Engineer: How does an antibody grip a surface crowded with carboxylates, with only a little exposed hydrocarbon among them? The target is nucleoid-associated protein DFQ13_102763 from Actinokineospora, possibly just one domain.

Target sequence: MQAMLAQLGKLQEQAETTQREIEEAEFTGTSGGGAVVATVAGSGELKALVLKPEVVDPEEAELLADLIVAAVRDASGQVQEHADAKRAELTSGLGLGGLGLPGM

Starting Fv: VH: EVQLVESGGGLVQPGGSLRLSCAASEFTLSDHRMSWVRQAPGKGLEWVSVIQVNGNTFYADSVKGRFTISRDSSKNTLYLQMNSLRAEDTAVYYCAREPSSQSSGYWGQGTLVTVSS VL: DIQMTQPPSPLFASVGDRVTITCRASQSILKYLAWYQQKPGKAPKLLIYKASNLYSGVPSRFSGSGSETEFTLTISSLQPDDFATYYCQQQLLPPYTFGQGTKVEIK

Here is the predicted structure of the unmutated complex.
């Protein structure tokens, strides 16, 4: 009973640290060979968007929107990959990888 | 009907210069991306240059520093100034309105440029 | 620069055949690919824009598919008028490069 409660307390502390690391990380995604660069934080916040002049064309607003979505999707994919890696690291470091806990 | 008519092609010696013109009718040329595309005899299509609505210009590596695209809104005409011409610049040159979400693409009939001694 | 690759010419086909022509981009161009048909001595004609949209007046036997880096032009039942050279062009960013062309010939 006491050993199980101590283990749960340690998991909670490490989970909080892991979540903070996930949310604070920033990733850049690109589209159009770097013509659009998006920066997304692990919290989901879009932090920055950089556009090269060749994509700022009034005739092609739909194309620019598609490039922006693609760059954000690329950055968000990296956010998810980082989050997945950090959570797997947490599970392995606590010896929980063999237990098959729900939601992990 | 939308029309693009190229002119100014001809025979020129290597190292020479030539200016192509493309007169547009039934649309305002400066409201669209406009390109030059060339085709050497028996070869495929090669994109040469574009001028965007905002006035930005881009060039194929093969012509950078030698060719200049421009337009004159008062004459509704697109230009290609070709300097330091080489034999490999021999081609039919097409003027093209690039397609977009709001307008169709359109090509002229082409003008022949021959670079030969 | 974005390179566009088509299989070399010619592609031999008979009237009534289903013909497919492929085009590969060296990096993602999303859906921003056009297909052109060209006959000797004529300017190219637009067939397909944004990968799959049939241009006005083009017969419904033509169709386009694909996205990102792999694209296909399909002629569902080849007609005599369809013997021509077909080019793909990326239209995402300048330089708006073309593929080498695929000539469809009678056999």
């Amino acid at each position: 009973m006491q050993a199980m409660l101590a283990q749960l307390g340690k998991l909670q502390e490490q989970a909080e640290t892991t979540q903070r690391e996930i949310e604070e990380a920033e990733f850049t995604g690109t589209s159009g060979g770097g013509a659009v660069v998006a920066t997304v934080a692990g919290s989901g916040e879009l932090k920055a968007l950089v556009l090269k002049p060749e994509v700022v064309d009034p005739e092609e607003a739909e194309l620019l929107a598609d490039l922006i979505v693609a760059a954000v999707r690329d950055a968000s994919g990296q956010v998810q990959e980082h989050a997945d890696a950090k959570r797997a690291e947490l599970t392995s470091g606590l010896g929980l990888g063999g237990l098959g806990l729900p939601g992990m | 009907e939308v029309q693009l008519v190229e002119s100014g092609g001809g025979l020129v010696q290597p190292g020479g210069s030539l200016r192509l013109s493309c007169a547009a009718s039934e649309f305002t040329l400066s409201d669209h991306r406009m390109s030059w595309v060339r085709q050497a005899p028996g070869k495929g299509l090669e994109w040469v240059s574009v001028i965007q609505v905002n006035g930005n210009t881009f060039y194929a590596d093969s012509v950078k520093g030698r060719f200049t695209i421009s337009r004159d809104s008062s004459k509704n005409t697109l230009y290609l100034q070709m300097n330091s011409l080489r034999a490999e610049d021999t081609a039919v040159y097409y003027c093209a309105r690039e397609p977009s979400s709001q307008s169709s693409g359109y090509w002229g009939q082409g003008t022949l440029v021959t670079v030969s001694s | 620069d974005i390179q566009m690759t088509q299989p070399p010419s010619p592609l031999f086909a008979s009237v009534g055949d289903r013909v497919t022509i492929t085009c590969r981009a060296s990096q993602s161009i999303l859906k921003y690919l056009a297909w052109y048909q060209q006959k000797p001595g004529k300017a190219p004609k637009l067939l397909i824009y944004k990968a799959s949209n049939l241009y006005s007046g083009v017969p419904s036997r033509f169709s386009g598919s694909g996205s990102e880096t792999e694209f296909t032009l399909t002629i569902s039942s080849l007609q005599p008028d369809d013997f021509a050279t077909y080019y793909c062009q990326q239209q995402l960013l300048p330089p708006y490069t073309f593929g080498q062309g695929t000539k469809v010939e009678i056999k």

Analyst: The site spans an acidic loop and a helix bearing two leucines. Every structure here is computed, and every effect reflects a model's rating of the interface rather than a measurement. H: and L: mark heavy- and light-chain residues, numbered sequentially along each chain; target residues have no prefix.

Engineer: Take isoleucine in place of H:Ser100, which hydrogen-bonds to Glu59, and histidine in place of L:Tyr32, which lies against Leu63 and hydrogen-bonds to Asp66.

Analyst: This step is predicted to be very harmful. No reliable binding arrangement emerges, so the contacts cannot tell us which mutation matters.

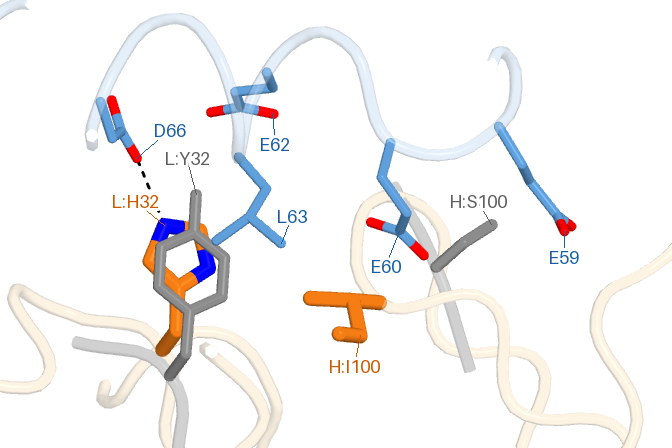
Histidine replaces L:Tyr32 and isoleucine replaces H:Ser100 near Glu59, Leu63 and Asp66, with old side chains gray, new ones orange and target residues blue. Dashes in these pictures mark polar contacts in a single prediction; the description keeps to bonds found in a majority of the models.

Engineer: What about tyrosine in place of H:Phe58, which rests on Glu54, and isoleucine in place of L:Leu92, which touches Leu63 and Leu67?

Analyst: Those are predicted to be harmless, without gain, so the parent sequence stands. Tyrosine keeps the Glu54 contact, and isoleucine retains only Leu67. Similar side chains probably preserve enough packing.

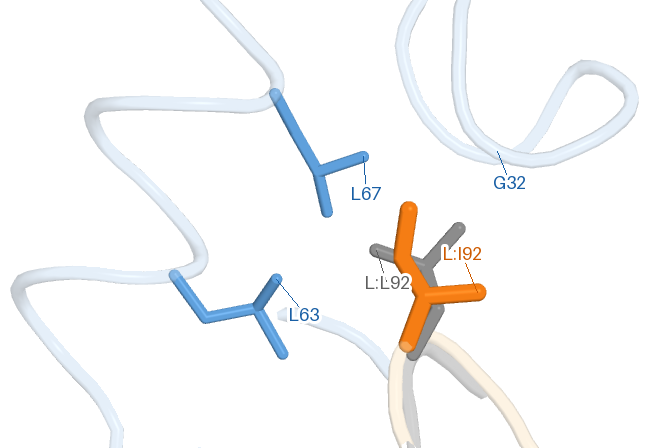
Isoleucine replaces L:Leu92 near Leu63 and Leu67.

Engineer: And tyrosine in place of H:Asn54, which hydrogen-bonds to Val56's backbone, with valine in place of L:Tyr32, the Leu63 and Asp66 partner?

Analyst: Expect reduced affinity. The new tyrosine meets Pro58, valine reaches only Leu63, and L:Lys31 loses its Asp66 salt bridge. Packing alone apparently cannot replace those polar bonds.

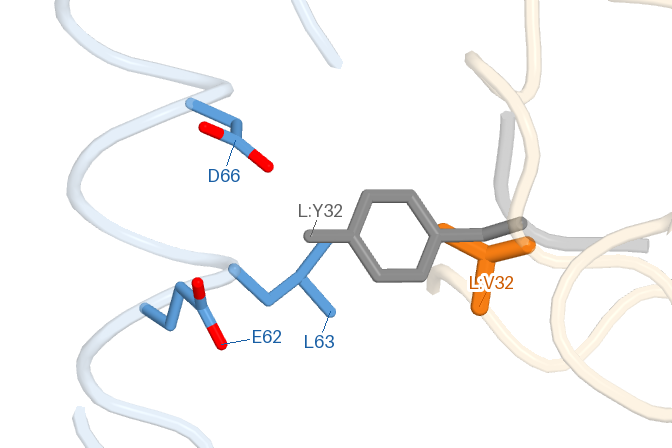
Valine replaces L:Tyr32 near Leu63 and Asp66.

Engineer: Now lysine in place of H:Arg33, which pairs with Asp57 and Glu60, and proline in place of H:Ser100, beside Glu59?

Analyst: Together they are predicted to be helpful, and both enter the parent sequence. Lysine keeps both salt bridges and a backbone hydrogen bond with Glu59. Proline settles against Glu60, while H:Ser100 and H:Ser103 no longer bond to Glu59. Proline may stiffen CDR-H3, but the credit cannot be divided.

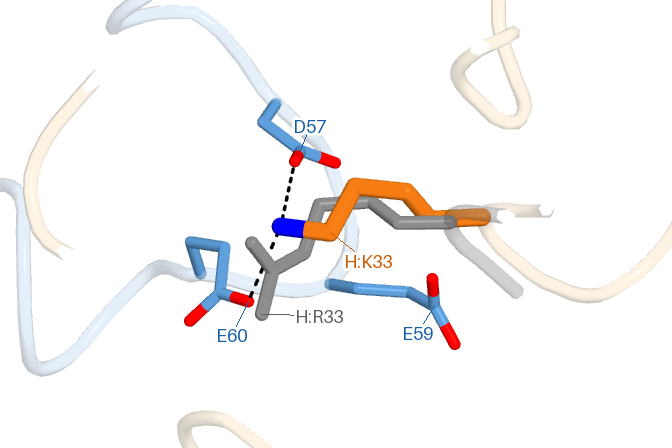
Lysine replaces H:Arg33 near Asp57, Glu59 and Glu60.

Engineer: Consider valine in place of L:Leu30, which covers Asp66 and Leu67, plus isoleucine in place of L:Leu92, on Leu63 and Leu67.

Analyst: The pair is expected to reduce affinity. Isoleucine touches both leucines, but valine misses Leu67. Since that isoleucine was tolerated earlier, valine's shorter reach is the likelier cause.

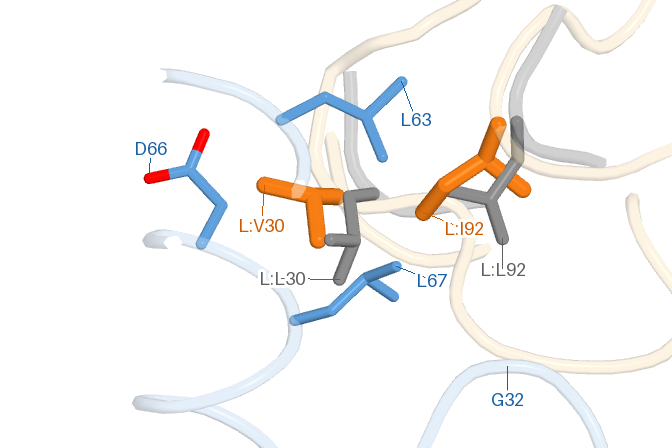
Valine replaces L:Leu30 and isoleucine replaces L:Leu92 near Leu63, Asp66 and Leu67.

Engineer: How about aspartate in place of H:Asn54, now contacting Val56 and Pro58, and phenylalanine in place of L:Leu92, against the two leucines?

Analyst: A large drop in affinity is expected. Aspartate only grazes Val56. Phenylalanine keeps the leucines and adds Gly32, but L:Leu30 leaves Leu67 and L:Pro94 leaves Glu54. The bulky ring may displace its neighbours.

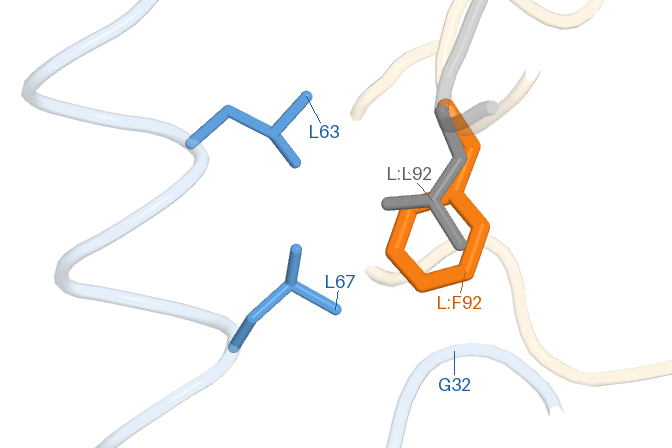
Phenylalanine replaces L:Leu92 near Gly32, Leu63 and Leu67.

Engineer: Take arginine in place of H:Gln52, which touches Asp57 and bonds to Glu54's backbone, and phenylalanine in place of H:Ser104, which has no lasting contact.

Analyst: This step is expected to enhance affinity, and both mutations join the parent sequence. Arginine keeps the backbone bond, lies along Glu54 and forms a salt bridge with Asp57; L:Leu93 also gains Glu54. The added charge plausibly suits this acidic loop, though phenylalanine, still without steady contact, could contribute indirectly.

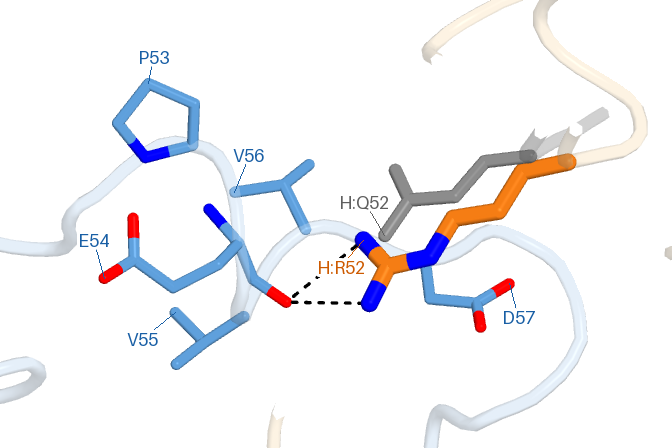
Arginine replaces H:Gln52 near Glu54 and Asp57.

Engineer: What of aspartate in place of H:Asn54, by Val56 and Pro58, paired with valine in place of L:Leu93, which touches Gly32, Ala35 and Glu54?

Analyst: That combination is predicted to be harmless, but is not retained. Aspartate keeps Pro58 and valine makes only glancing contacts, while L:Gln27 gains a bond to Gly33's backbone, perhaps compensating. This casts more suspicion on phenylalanine in the earlier aspartate pairing, although the parent sequence has since changed.

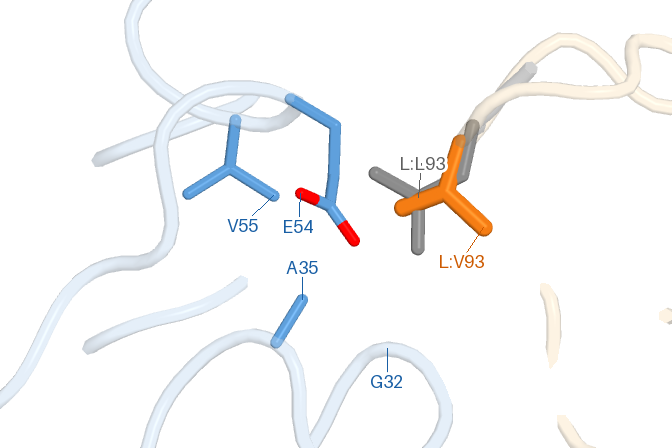
Valine replaces L:Leu93 near Gly32, Ala35 and Val55.

Engineer: Suppose we have methionine in place of L:Leu30, over Asp66 and Leu67, and glycine in place of L:Pro94, against Glu54.

Analyst: The prediction is that this is harmful. Methionine preserves both contacts, but glycine makes none that last, and H:Lys33 and H:Asn54 lose hydrogen bonds. A floppier CDR-L3 might unsettle the wider interface.

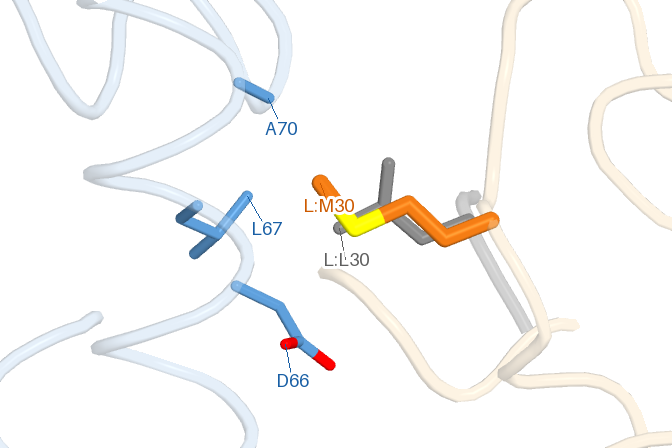
Methionine replaces L:Leu30 near Asp66 and Leu67.

Engineer: And serine in place of H:Gln102 with glycine in place of H:Ser103? Neither residue consistently touches the target.

Analyst: Affinity is expected to stay about level, and the parent sequence is kept. The replacements make no stable contact either, which probably explains the tolerance, although H:Asn54 loses its Val56 bond.

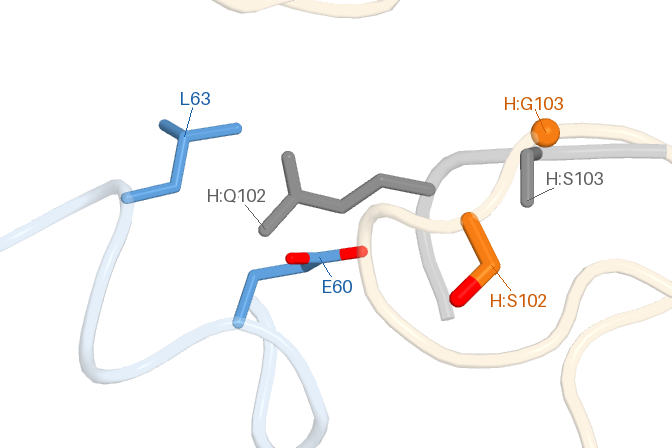
Serine replaces H:Gln102 and glycine replaces H:Ser103, shown with Glu60 and Leu63.

Engineer: What follows from threonine in place of H:Phe58, on Glu54, and tyrosine in place of H:Gln102, which has no regular partner?

Analyst: Predicted affinity falls sharply. Neither new residue holds a contact, H:Arg52 loses its Asp57 salt bridge, and L:Leu92 leaves Leu63. The ring at H:58 may support the neighbouring contacts, though the new tyrosine could share the blame.

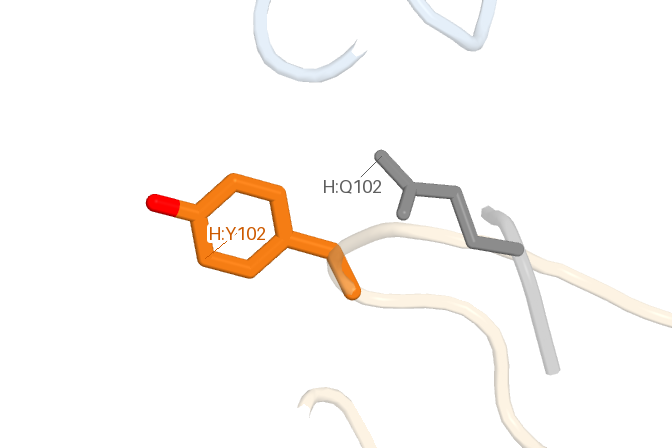
Tyrosine replaces H:Gln102, with the old binder laid onto the new pose and no target residue close enough to draw.

Engineer: Consider serine in place of H:Asn54, by Val56 and Pro58, and phenylalanine in place of L:Tyr32, which bonds to Asp66 and Leu63's backbone.

Analyst: These are predicted to be very harmful. Serine disengages, and phenylalanine packs on Leu63 and Asp66 without either hydrogen bond. L:Lys31 regains Asp66, apparently too little compensation. The missing hydroxyl probably matters, but it is not isolated.

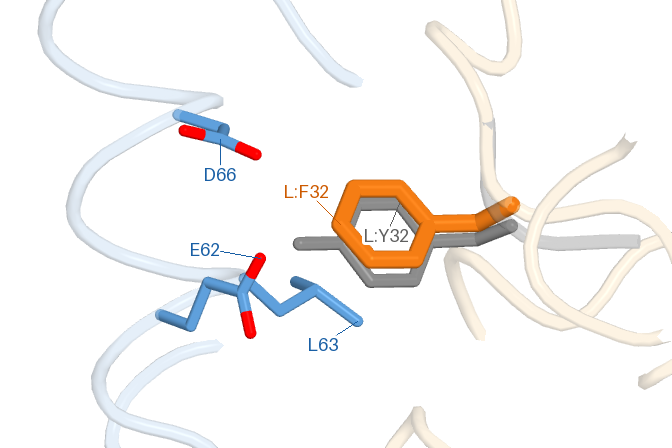
Phenylalanine replaces L:Tyr32 near Leu63 and Asp66.

Engineer: How about lysine in place of H:Arg52, which engages Glu54 and Asp57, and histidine in place of H:Val53, against Glu59?

Analyst: Reduced affinity is expected. Lysine pairs with Glu60 instead, histidine hydrogen-bonds to Asp57 while touching Glu59, and H:Lys33 loses its Asp57 salt bridge. Charge alone seems insufficient; arginine's broad guanidinium can serve backbone and carboxylate together.

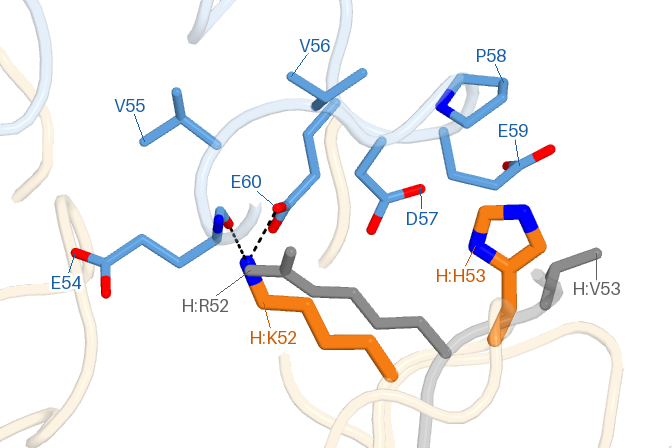
Lysine replaces H:Arg52 and histidine replaces H:Val53 near Glu54, Asp57, Glu59 and Glu60.

Engineer: Take glutamate in place of H:Lys33, which bridges Asp57 and Glu60, and tyrosine in place of H:Ser101, which brushes Glu59 and Glu60.

Analyst: This step is expected to reduce affinity greatly. Tyrosine meets Glu62, but glutamate sits close to Asp57 and Glu60. Trading two salt bridges for repulsion is the likely cause.

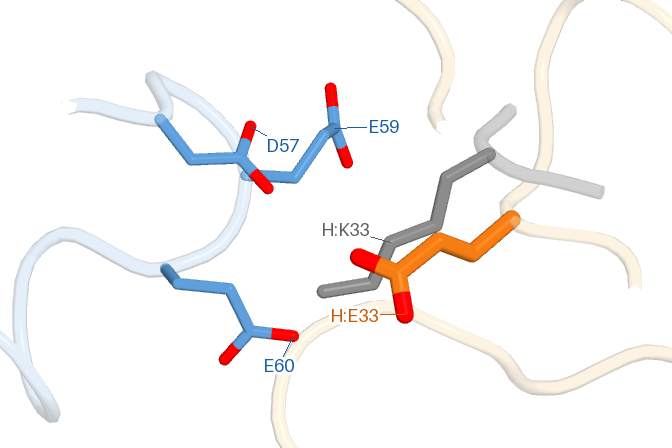
Glutamate replaces H:Lys33 near Asp57 and Glu60.

Engineer: And histidine in place of H:Arg52, the Glu54 and Asp57 partner, with lysine in place of H:Phe58, which lies on Glu54?

Analyst: The predicted harm is large. Lysine forms a salt bridge with Glu54, but histidine scarcely reaches Asp57, and H:Lys33 loses that partner too. One new ion pair apparently cannot replace the arginine's network and the ring.

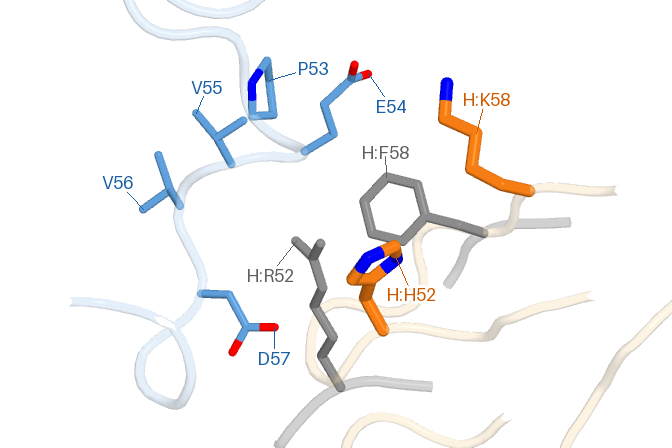
Histidine replaces H:Arg52 and lysine replaces H:Phe58 near Glu54 and Asp57.

Engineer: What about methionine in place of L:Leu92, on Leu63 and Leu67, and aspartate in place of L:Pro94, on Glu54?

Analyst: They are predicted to be harmful. Methionine keeps only Leu67, aspartate finds no steady partner, and H:Asn54 loses both contacts. As with glycine, removing proline may loosen the loop, and an acid is an unlikely match for Glu54.

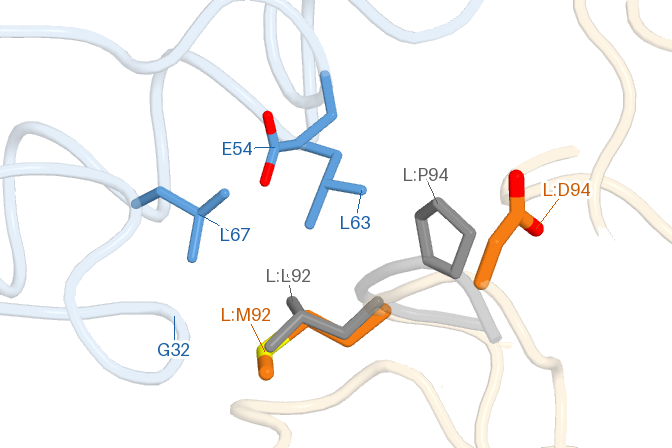
Methionine replaces L:Leu92 and aspartate replaces L:Pro94 near Glu54, Leu63 and Leu67.

Engineer: Which design comes out best overall?

Analyst: The parent sequence carrying H:Lys33, H:Arg52, H:Pro100 and H:Phe104. Its predicted affinity is far better than the starting design's, with moderate confidence in the interface.

Its sequence: VH: EVQLVESGGGLVQPGGSLRLSCAASEFTLSDHKMSWVRQAPGKGLEWVSVIRVNGNTFYADSVKGRFTISRDSSKNTLYLQMNSLRAEDTAVYYCAREPPSQSFGYWGQGTLVTVSS VL: DIQMTQPPSPLFASVGDRVTITCRASQSILKYLAWYQQKPGKAPKLLIYKASNLYSGVPSRFSGSGSETEFTLTISSLQPDDFATYYCQQQLLPPYTFGQGTKVEIK

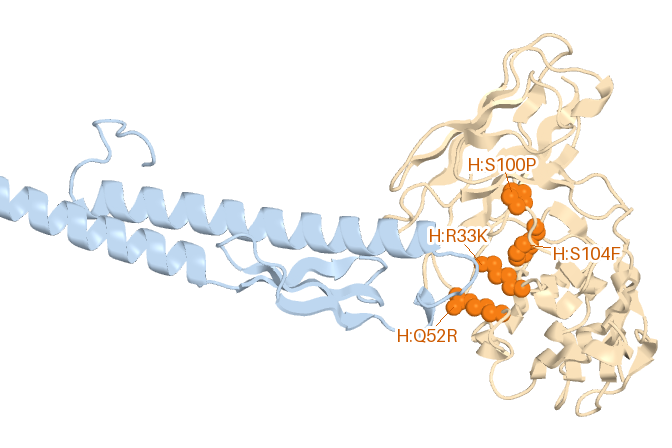
The whole final complex shows the target in pale blue, the binder in pale orange and side chains differing from the start as orange spheres.

Engineer: So what does this target want?

Analyst: The predictions favor well-placed positive charge: lysine at H:33 for Asp57 and Glu60, arginine at H:52 for Asp57 and Glu54's backbone, and L:Lys31 and L:Lys50 facing Glu62. They favor an aromatic ring at H:58 and proline at L:94 against Glu54. Along the helix, they favor tyrosine at L:32, bonding to Asp66 and Leu63, and leucine-sized side chains at L:30 and L:92. Asparagine suits H:54, though aspartate is tolerated in one pairing.

They disfavor an acid at H:33, shortening L:30, enlarging L:92 to a ring, and replacing H:Arg52, L:Tyr32 or L:Pro94. Because all mutations come in pairs, each single-position preference remains an inference.